# Editing an antibody against CD59

A phenylalanine projects from a short helix of CD59, offering its ring at the edge of a site otherwise built largely from strands and loops. The target is the UPAR/Ly6 domain of this complement-regulating glycoprotein from the Sumatran orangutan, Pongo abelii, and the binder is an antibody Fv.

Target sequence: LQCYSCPNPTADCKTAVNCSSGFDACLITKAGLRVYNQCWKFEHCTFNEVTTRLKESELTYHCCKKDLCNINEQLENGGTSLS

Starting design: VH: QVQLVQSGAEVKKPGASVKVSCKASGYTFTQLTMHWVRQAPGQGLEWMGRILVEAGITKYAPRLQDRVTMTRDTSTSTVYMELSSLRSEDTAVYYCARGRNILDEMAYWGQGTTVTVSS VL: DVVMTQSPLSLPVTLGQPASISCKSSQSPDDSDERFTINWFQQRPGQSPRRLIYEITKRSSGVPDRFSGSGSGTDFTLKISRVEAEDVGVYYCMQESDTTATFGQGTRLEIK

Folding the sequences together gives this model.
């Protein structure tokens, strides 16, 4: 699985990586004006897990399971599930 | 289609409270932020605050923070804005608004709810 | 408290001519630890507001490319390259920070 992944929060992350074994999702997170992009585990796509691991208290987030899906151009209306 | 449908017009007396609802449909309700904005007759837009729907965490405009409360009911996909100690200057159209996705804000707006405060 | 000042407040424009609306923040990003961005909204007569521009320069879906946003520091601009009749309405800038948002007072665009 490929995801956008940047070491620091940025509004325009364009760095793509091949995720390590065990990562089955891409994560995008918005905390205020900070935007995080990284490989993720789908089982950890919860508010509590994301806030804890990113050390952010107020955020919205989205997980997706397609290559390079965690960027604005790939987000669907509603920022939500792909069935 | 994403839709935000607000409750109907309200007429209130000074000192009362009003609770306006905004029902969302057509998407996963909990992942997005909902904002509230009001507009007094003939005036500009005033941001009132926002709620992170999943966690119920709120931020309010400093000018209103002692009188406004925002809540949500995830089972009905509805957010609420309650304004207490109403004054005539609170007469306005009240809008809810949300982003297209988690990255952008206030792309979609409800139809507005007119609240009239008169003695 | 952040104040967003728009100019002009009233903007009569001839059809097909360009229009430019200025928005100035009372708070510089260099004077604060808090980041902010600028959004622009259009409100046509009798309608709910519509977002035109977010993150200073990005057009919302369905917004014609004759609308553009620019700016930095405390000074921000919305431009319409060729004004059309459907552009009549009131335009608002909004500063968004991690914690709050603040609208400008609005610019009424009219066809003269």
């Amino acid at each position: 699985l490929q995801c956008y992944s940047c070491p620091n929060p940025t509004a325009d992350c364009k760095t793509a990586v091949n995720c390590s074994s065990g990562f089955d999702a891409c994560l995008i997170t918005k905390a205020g004006l900070r935007v995080y992009n990284q490989c993720w585990k789908f089982e950890h796509c919860t508010f509590n897990e994301v806030t804890t691991r990113l050390k952010e208290s107020e955020l919205t987030y989205h997980c997706c399971k397609k290559d390079l899906c965690n960027i604005n151009e790939q987000l669907e209306n509603g920022g939500t599930s792909l069935s | 289609q994403v839709q935000l449908v607000q409750s109907g017009a309200e007429v209130k007396k000074p000192g009362a409270s009003v609770k306006v609802s905004c029902k969302a449909s057509g998407y996963t309700f909990t992942q997005l932020t909902m904002h509230w904005v009001r507009q007094a007759p003939g005036q500009g837009l005033e941001w009132m605050g926002r709620i992170l729907v999943e966690a119920g965490i709120t931020k309010y405009a400093p000018r209103l923070q002692d009188r406004v409360t925002m809540t949500r009911d995830t089972s009905t996909s509805t957010v609420y804005m309650e304004l207490s100690s109403l004054r005539s200057e609170d007469t306005a159209v009240y809008y809810c608004a949300r982003g297209r996705n988690i990255l952008d804000e206030m792309a979609y707006w409800g139809q507005g709810t007119t609240v009239t405060v008169s003695s | 408290d952040v104040v967003m000042t728009q100019s002009p407040l009233s903007l009569p424009v001839t059809l097909g001519q360009p229009a430019s609306i200025s928005c100035k923040s009372s708070q510089s990003p260099d004077d604060s630890d808090e980041r902010f961005t600028i959004n622009w909204f259009q409100q046509r007569p009798g309608q709910s507001p519509r977002r035109l521009i977010y993150e200073i320069t990005k057009r919302s879906s369905g917004v014609p490319d004759r609308f553009s946003g620019s700016g930095s520091g405390t000074d921000f601009t919305l431009k319409i390259s060729r004004v059309e009749a459907e552009d009549v309405g009131v335009y608002y800038c909004m500063q968004e920070s991690d914690t709050t948002a603040t609208f400008g007072q609005g610019t009424r665009l009219e066809i003269k």

Antibody residues are marked VH or VL and numbered sequentially along each chain; unmarked residues belong to CD59. All structures and binding effects here are computed by a model, not measured.

Initially, VH A55 and VH I57 lie against that phenylalanine, F47. In CDR-H3, VH I102 covers I28, T29, T60 and Y61, while VH L103 meets I28, V35, N72 and L75. Salt bridges join VH R50 to E58, VH E105 to K30, and VL D98 to R34. Each candidate is built from the best design so far, the template, and compared with it.

## 1. What do VH R98Y, VH I102E and VL D98A do?

Predicted affinity falls sharply. The model cannot place this candidate reliably, so only the old contacts offer clues. VH I102E puts a charge where a hydrocarbon lay against the strands, VL D98A removes the partner of R34, and VH R98Y replaces a hydrogen-bond partner of N77. Any of these could contribute.

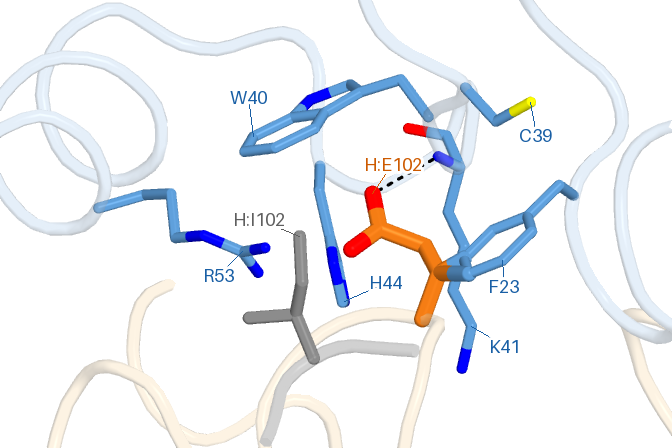
VH I102E near F23, C39, W40, K41, H44 and R53, with the old binder overlaid on the new pose, old side chain gray, new orange and target blue. Only one of the repeated predictions is pictured each time, with dashes for its possible hydrogen bonds; the text goes by what most predictions agree on, which may be fewer bonds.

## 2. How do VH L52T, VH L103S and VL D98W fare?

They bring a large predicted loss, again without a dependable pose. VH L52 covered E58 and L59, and VH L103 reached the hydrophobic patch around I28. Small polar replacements probably leave those surfaces poorly filled, while tryptophan cannot form a salt bridge with R34.

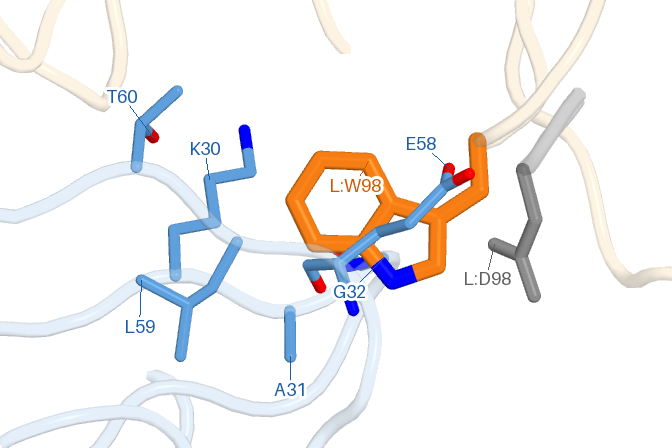
VL D98W near K30, A31, G32 and E58 to T60, with the old binder overlaid on the new pose.

## 3. What about VH L32T, VH I57H and VL E96D?

The combination is predicted to be deleterious. VH H57 keeps E58 and hydrogen-bonds to the S57 backbone, but gives up the isoleucine's contact with F47. The shorter VH T32 and VL D96 lose glancing contacts with G78 and K30, respectively. The edits' separate effects are unresolved.

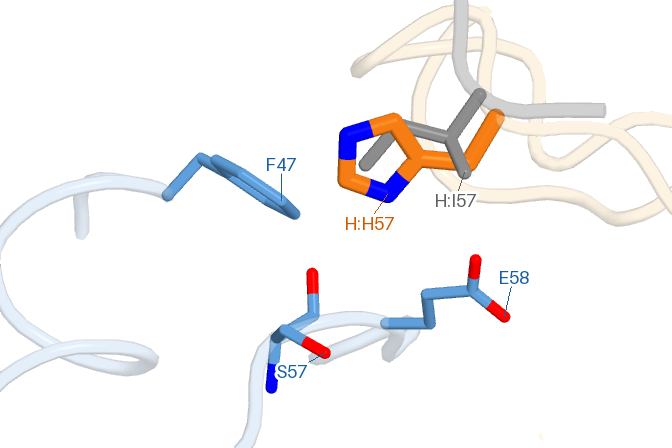
VH I57H beside F47, S57 and E58.

## 4. Does VL R35W change the prediction?

Yes, predicted affinity falls. The CDR-L1 arginine rested against L33, which tryptophan only grazes. A flexible chain may reach this leucine more easily than a rigid ring, and new CDR-H1 contacts with the target's C-terminal tail, at N77, G79 and T80, apparently do not compensate.

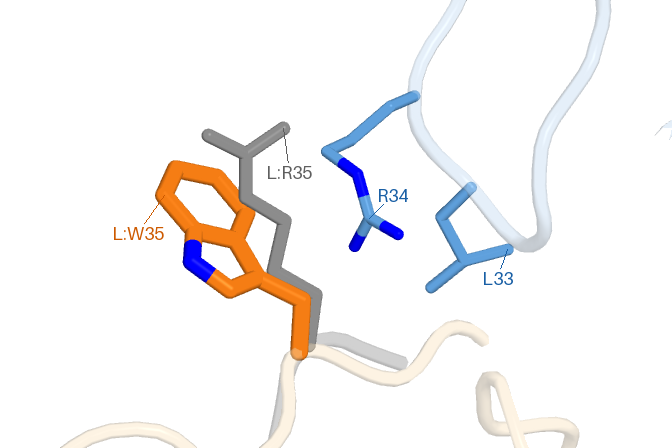
VL R35W beside L33 and R34.

## 5. What comes of VH Q31N, VH V53I and VL S32P?

They give a predicted gain and form the new template. VH Q31 only brushed T60, Y61 and H62, whereas the shorter asparagine settles against Y61 and hydrogen-bonds to its backbone. Neither of the other positions contacts the target steadily, so the better-placed amide is the likeliest explanation, though this candidate does not isolate it.

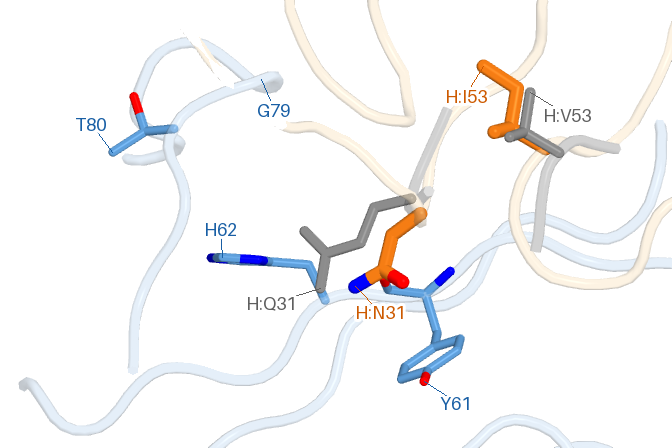
VH Q31N and VH V53I with Y61, H62, G79 and T80.

## 6. How does the model judge VH T28Y with VH N31I?

This candidate is less likely to bind, by the model. The pose shifts, and VH Y28 reaches H62 and L75 to N77, where threonine had merely skimmed the tail. VH I31 meets H62 and L75, but its side chain cannot hydrogen-bond to Y61. The added bulk seems a poor trade for that polar anchor.

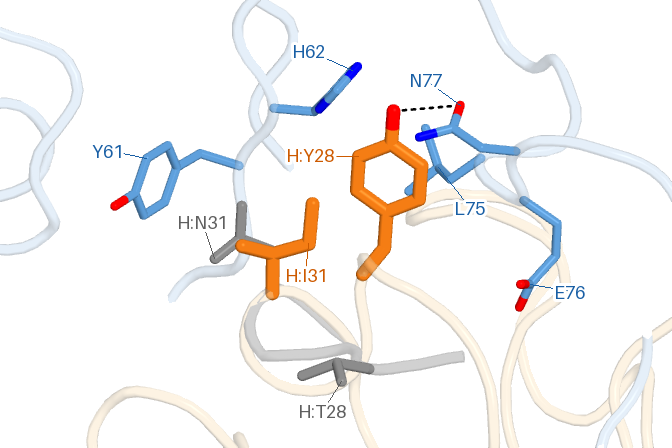
VH T28Y and VH N31I near Y61, H62 and L75 to N77, with the old binder overlaid on the new pose.

## 7. What happens with VL P29A and VL A101L?

The pair is predicted to be neutral and is not kept. Neither position holds a target contact before or after. Elsewhere, a salt bridge between VH K59 and E58 disappears without evident cost.

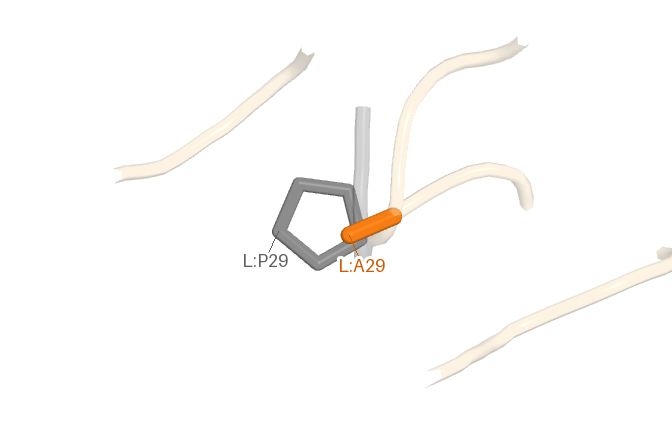
VL P29A, with no target residue close enough to draw.

## 8. What does VH F29Y do?

Predicted affinity holds level, and the template stays. Unlike phenylalanine, which had no steady contact, tyrosine hydrogen-bonds to the backbone of G78 and G79. Bonds from VH E54 to Y61 and VH N101 to N72 vanish, perhaps cancelling the benefit.

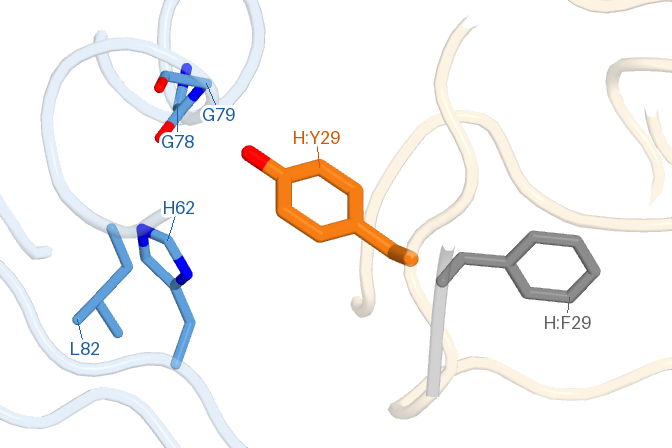
VH F29Y with H62, G78, G79 and L82.

## 9. How does VH M106F fare?

It yields a slight predicted gain and joins the template. Neither side chain steadily touches CD59, and VH N101 loses its bond to N72, so the contacts do not explain the result. The ring might help support the base of CDR-H3.

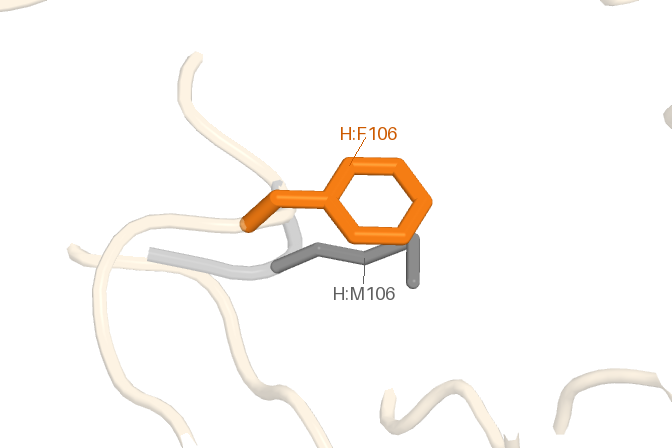
VH M106F, with no target residue in drawing range.

## 10. What follows from VH N101F and VH L103Y?

Predicted affinity falls steeply. VH L103 nestled among I28, K30, V35, N72 and L75, but tyrosine lies along N72, E73 and Q74 instead. VH F101 exchanges the asparagine's L75 contact for I28, H62, N72 and G79. Together, the rings may be too bulky for the patch that leucine filled.

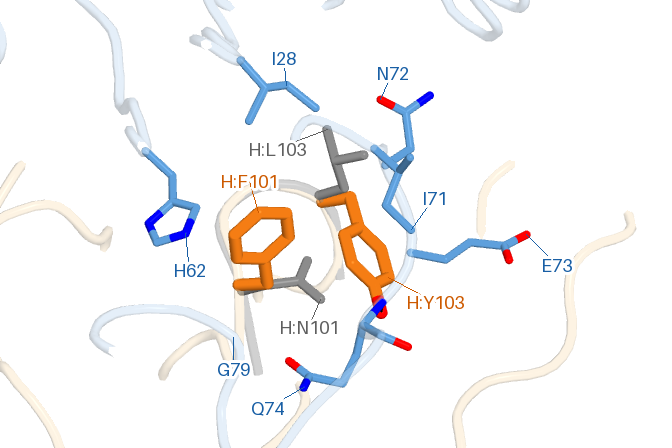
VH L103Y and VH N101F among I28, H62, I71 to Q74 and G79.

## 11. What is the effect of VH T33Y?

It is predicted to be deleterious. Threonine hardly reached T60, while tyrosine presses on it and hydrogen-bonds to E58. However, VH N31 loses its hold on T60 and Y61, suggesting that the ring makes its contacts at the expense of a more valuable neighbor.

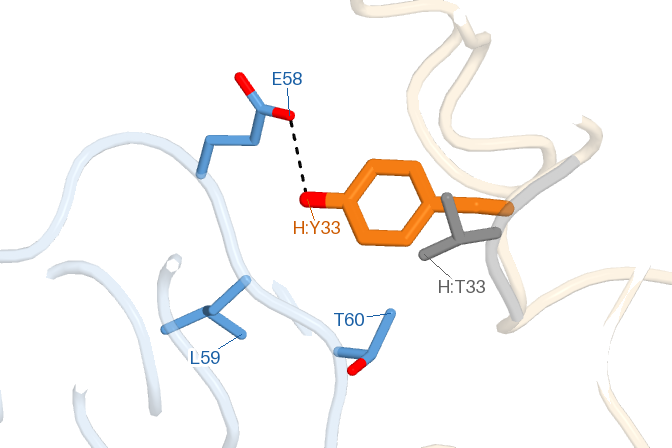
VH T33Y beside E58, L59 and T60.

## 12. Where does VH E54I lead?

It leads to a predicted loss. Glutamate hydrogen-bonded to Y61; isoleucine finds no lasting contact, and VH I57 also parts from F47. Despite the aromatic residues nearby, this spot appears to suit a polar partner better.

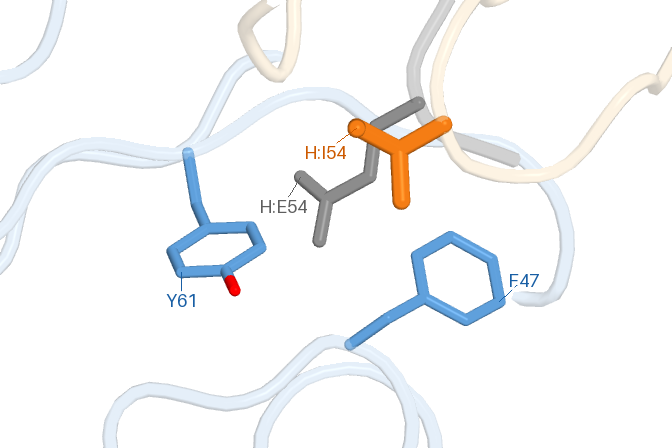
VH E54I with F47 and Y61.

## 13. What if VH N31Q and VH F106M restore the original residues?

The predicted loss is large. Glutamine again only skims T60, Y61 and H62, without the backbone bond. This sequence differs from candidate 5 solely at VH position 31, and that candidate was only slightly behind the template, so most of the drop points to glutamine. One extra methylene seems to misplace the amide.

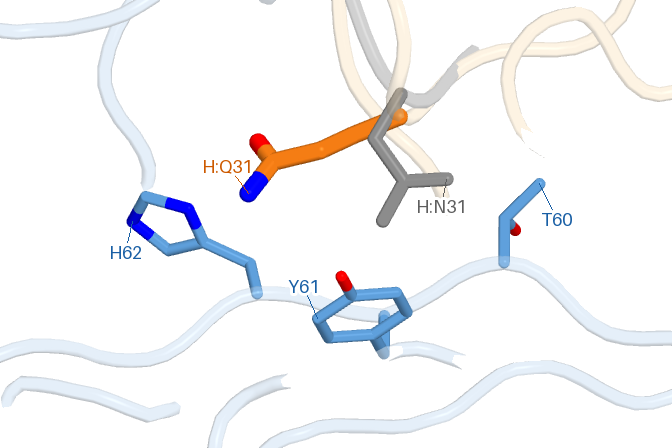
VH N31Q beside T60, Y61 and H62.

## 14. How does VH I57H behave alone?

Predicted affinity falls. Histidine retains both F47 and E58 this time, so its own contacts do not explain the loss. It may fit them less snugly than isoleucine, and VH N31 also loses its bond to the Y61 backbone.

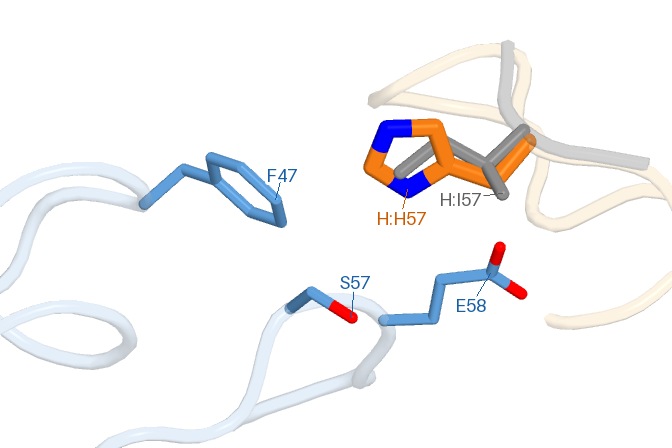
VH I57H with F47, S57 and E58.

## 15. What do VH F29Y and VL A101L do together?

They are predicted to be beneficial, and both enter the template. VH Y29 rests on G79 and T80, where phenylalanine had no steady contact. VL position 101 stays off the target, although nearby VL E96 gains contact with L33. Both edits appeared in neutral candidates, so the gain may depend on their pairing or on VH F106.

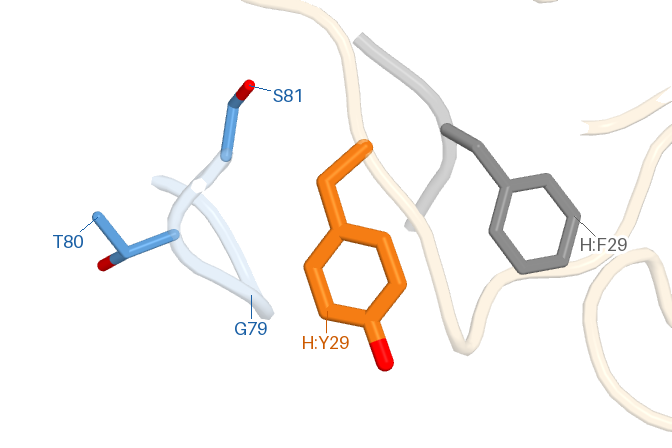
VH F29Y beside G79, T80 and S81.

## 16. What does VL P29A do by itself?

Predicted affinity is essentially unchanged, and the edit is left behind. Neither proline nor alanine engages CD59. New hydrogen bonds from VH Y29 to the tail's backbone bring no evident advantage.

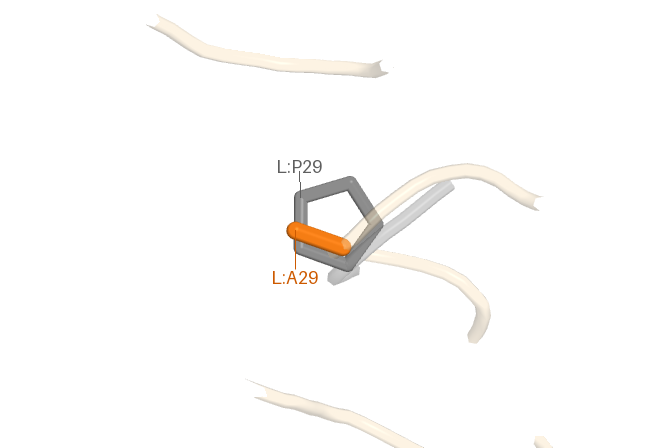
VL P29A, with no target residue near enough to show.

## 17. How about VH R100H?

It is predicted to be neutral, so the template keeps arginine. Histidine adds contact with N77 and preserves the backbone-to-backbone hydrogen bond with G78. That bond needs no particular side chain, which may explain the tolerance.

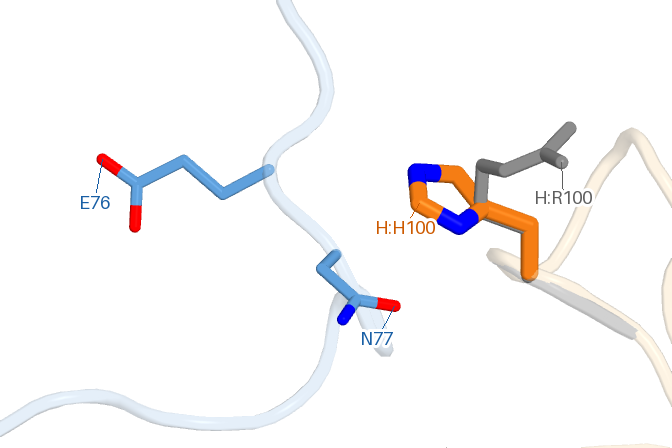
VH R100H beside E76 and N77.

## 18. What results from VH I57T and VH N101M?

Binding becomes less likely, by the model. VH T57 loses F47 and scarcely reaches E58. VH M101 touches N72, E73 and L75 but lacks the asparagine's bond to the L75 backbone. The salt bridge from VH E105 to K30 also breaks, and either edit could be responsible.

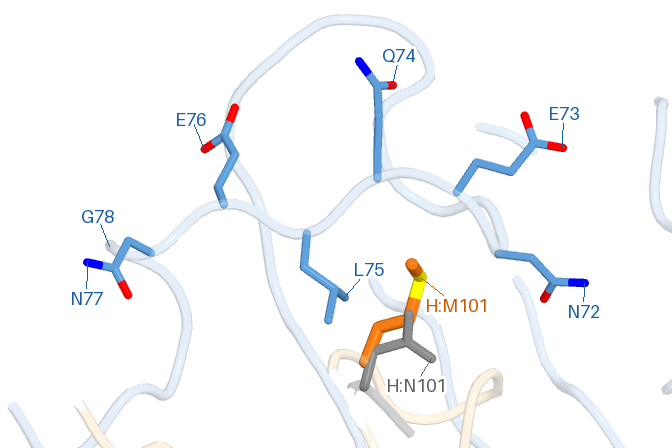
VH N101M along the stretch from N72 to G78.

## 19. How do VH Y29A and VL K58Q fare?

There is no clear predicted change, and the template stands. The pose shifts, with VH A29 meeting L75 instead of G79 and T80, while VL Q58 drops the lysine's faint contacts with A11 and D12. New backbone bonds from VH G26 to the tail may offset the missing ring.

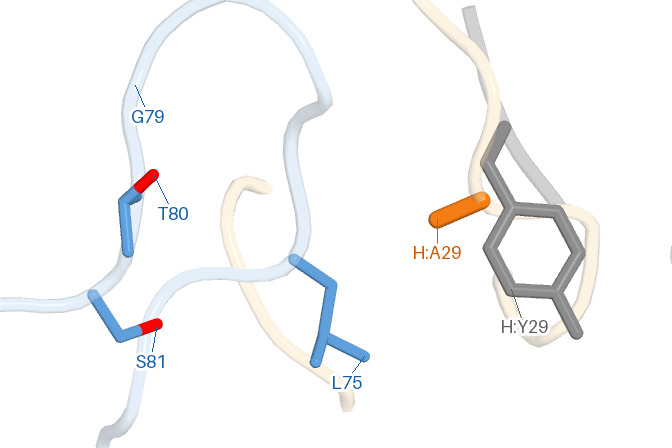
VH Y29A with L75, G79, T80 and S81.

## The resulting design

Candidate 15 is the best overall, carrying VH F29Y, VH Q31N, VH V53I, VH M106F, VL S32P and VL A101L. It shows a large predicted gain over the start, with moderate confidence in the modelled interface.

Final design: VH: QVQLVQSGAEVKKPGASVKVSCKASGYTYTNLTMHWVRQAPGQGLEWMGRILIEAGITKYAPRLQDRVTMTRDTSTSTVYMELSSLRSEDTAVYYCARGRNILDEFAYWGQGTTVTVSS VL: DVVMTQSPLSLPVTLGQPASISCKSSQSPDDPDERFTINWFQQRPGQSPRRLIYEITKRSSGVPDRFSGSGSGTDFTLKISRVEAEDVGVYYCMQESDTTLTFGQGTRLEIK

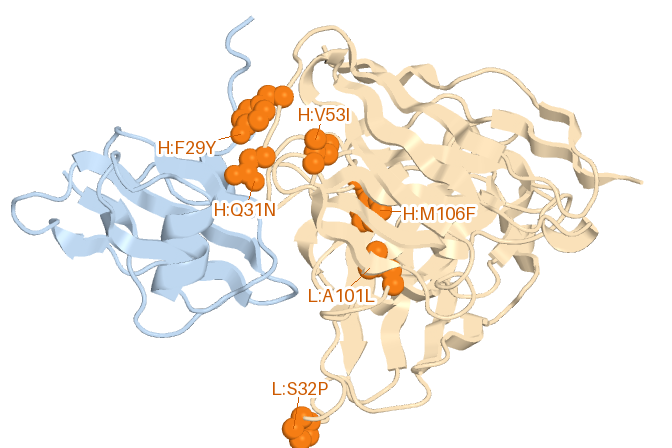
The final complex, with CD59 pale blue, the antibody pale orange and side chains that differ from the start as orange spheres.

## What CD59 wants from a binder

The predictions favor an aliphatic center, with VH I102 and VH L103 on the strands around I28. Complementary charges surround it: VH R50 and VH K59 face E58, VH E105 and VL E96 face K30, and VL D98 faces R34. Support for this arrangement comes from modelled contacts and combined edits, so individual contributions remain uncertain.

The clearest preference is for asparagine at VH position 31, a short amide that reaches the Y61 backbone. Single edits also favor keeping polar VH E54 beside Y61, aliphatic VH I57 against F47, small VH T33 near T60 and flexible VL R35 against L33.

The predictions argue against putting charge, small polar groups or paired aromatic rings at the tip of CDR-H3, and against bulk that dislodges VH N31. Extra contacts with the tail from N77 onward are a poor guide, since they accompany predicted gains, losses and neutral results alike.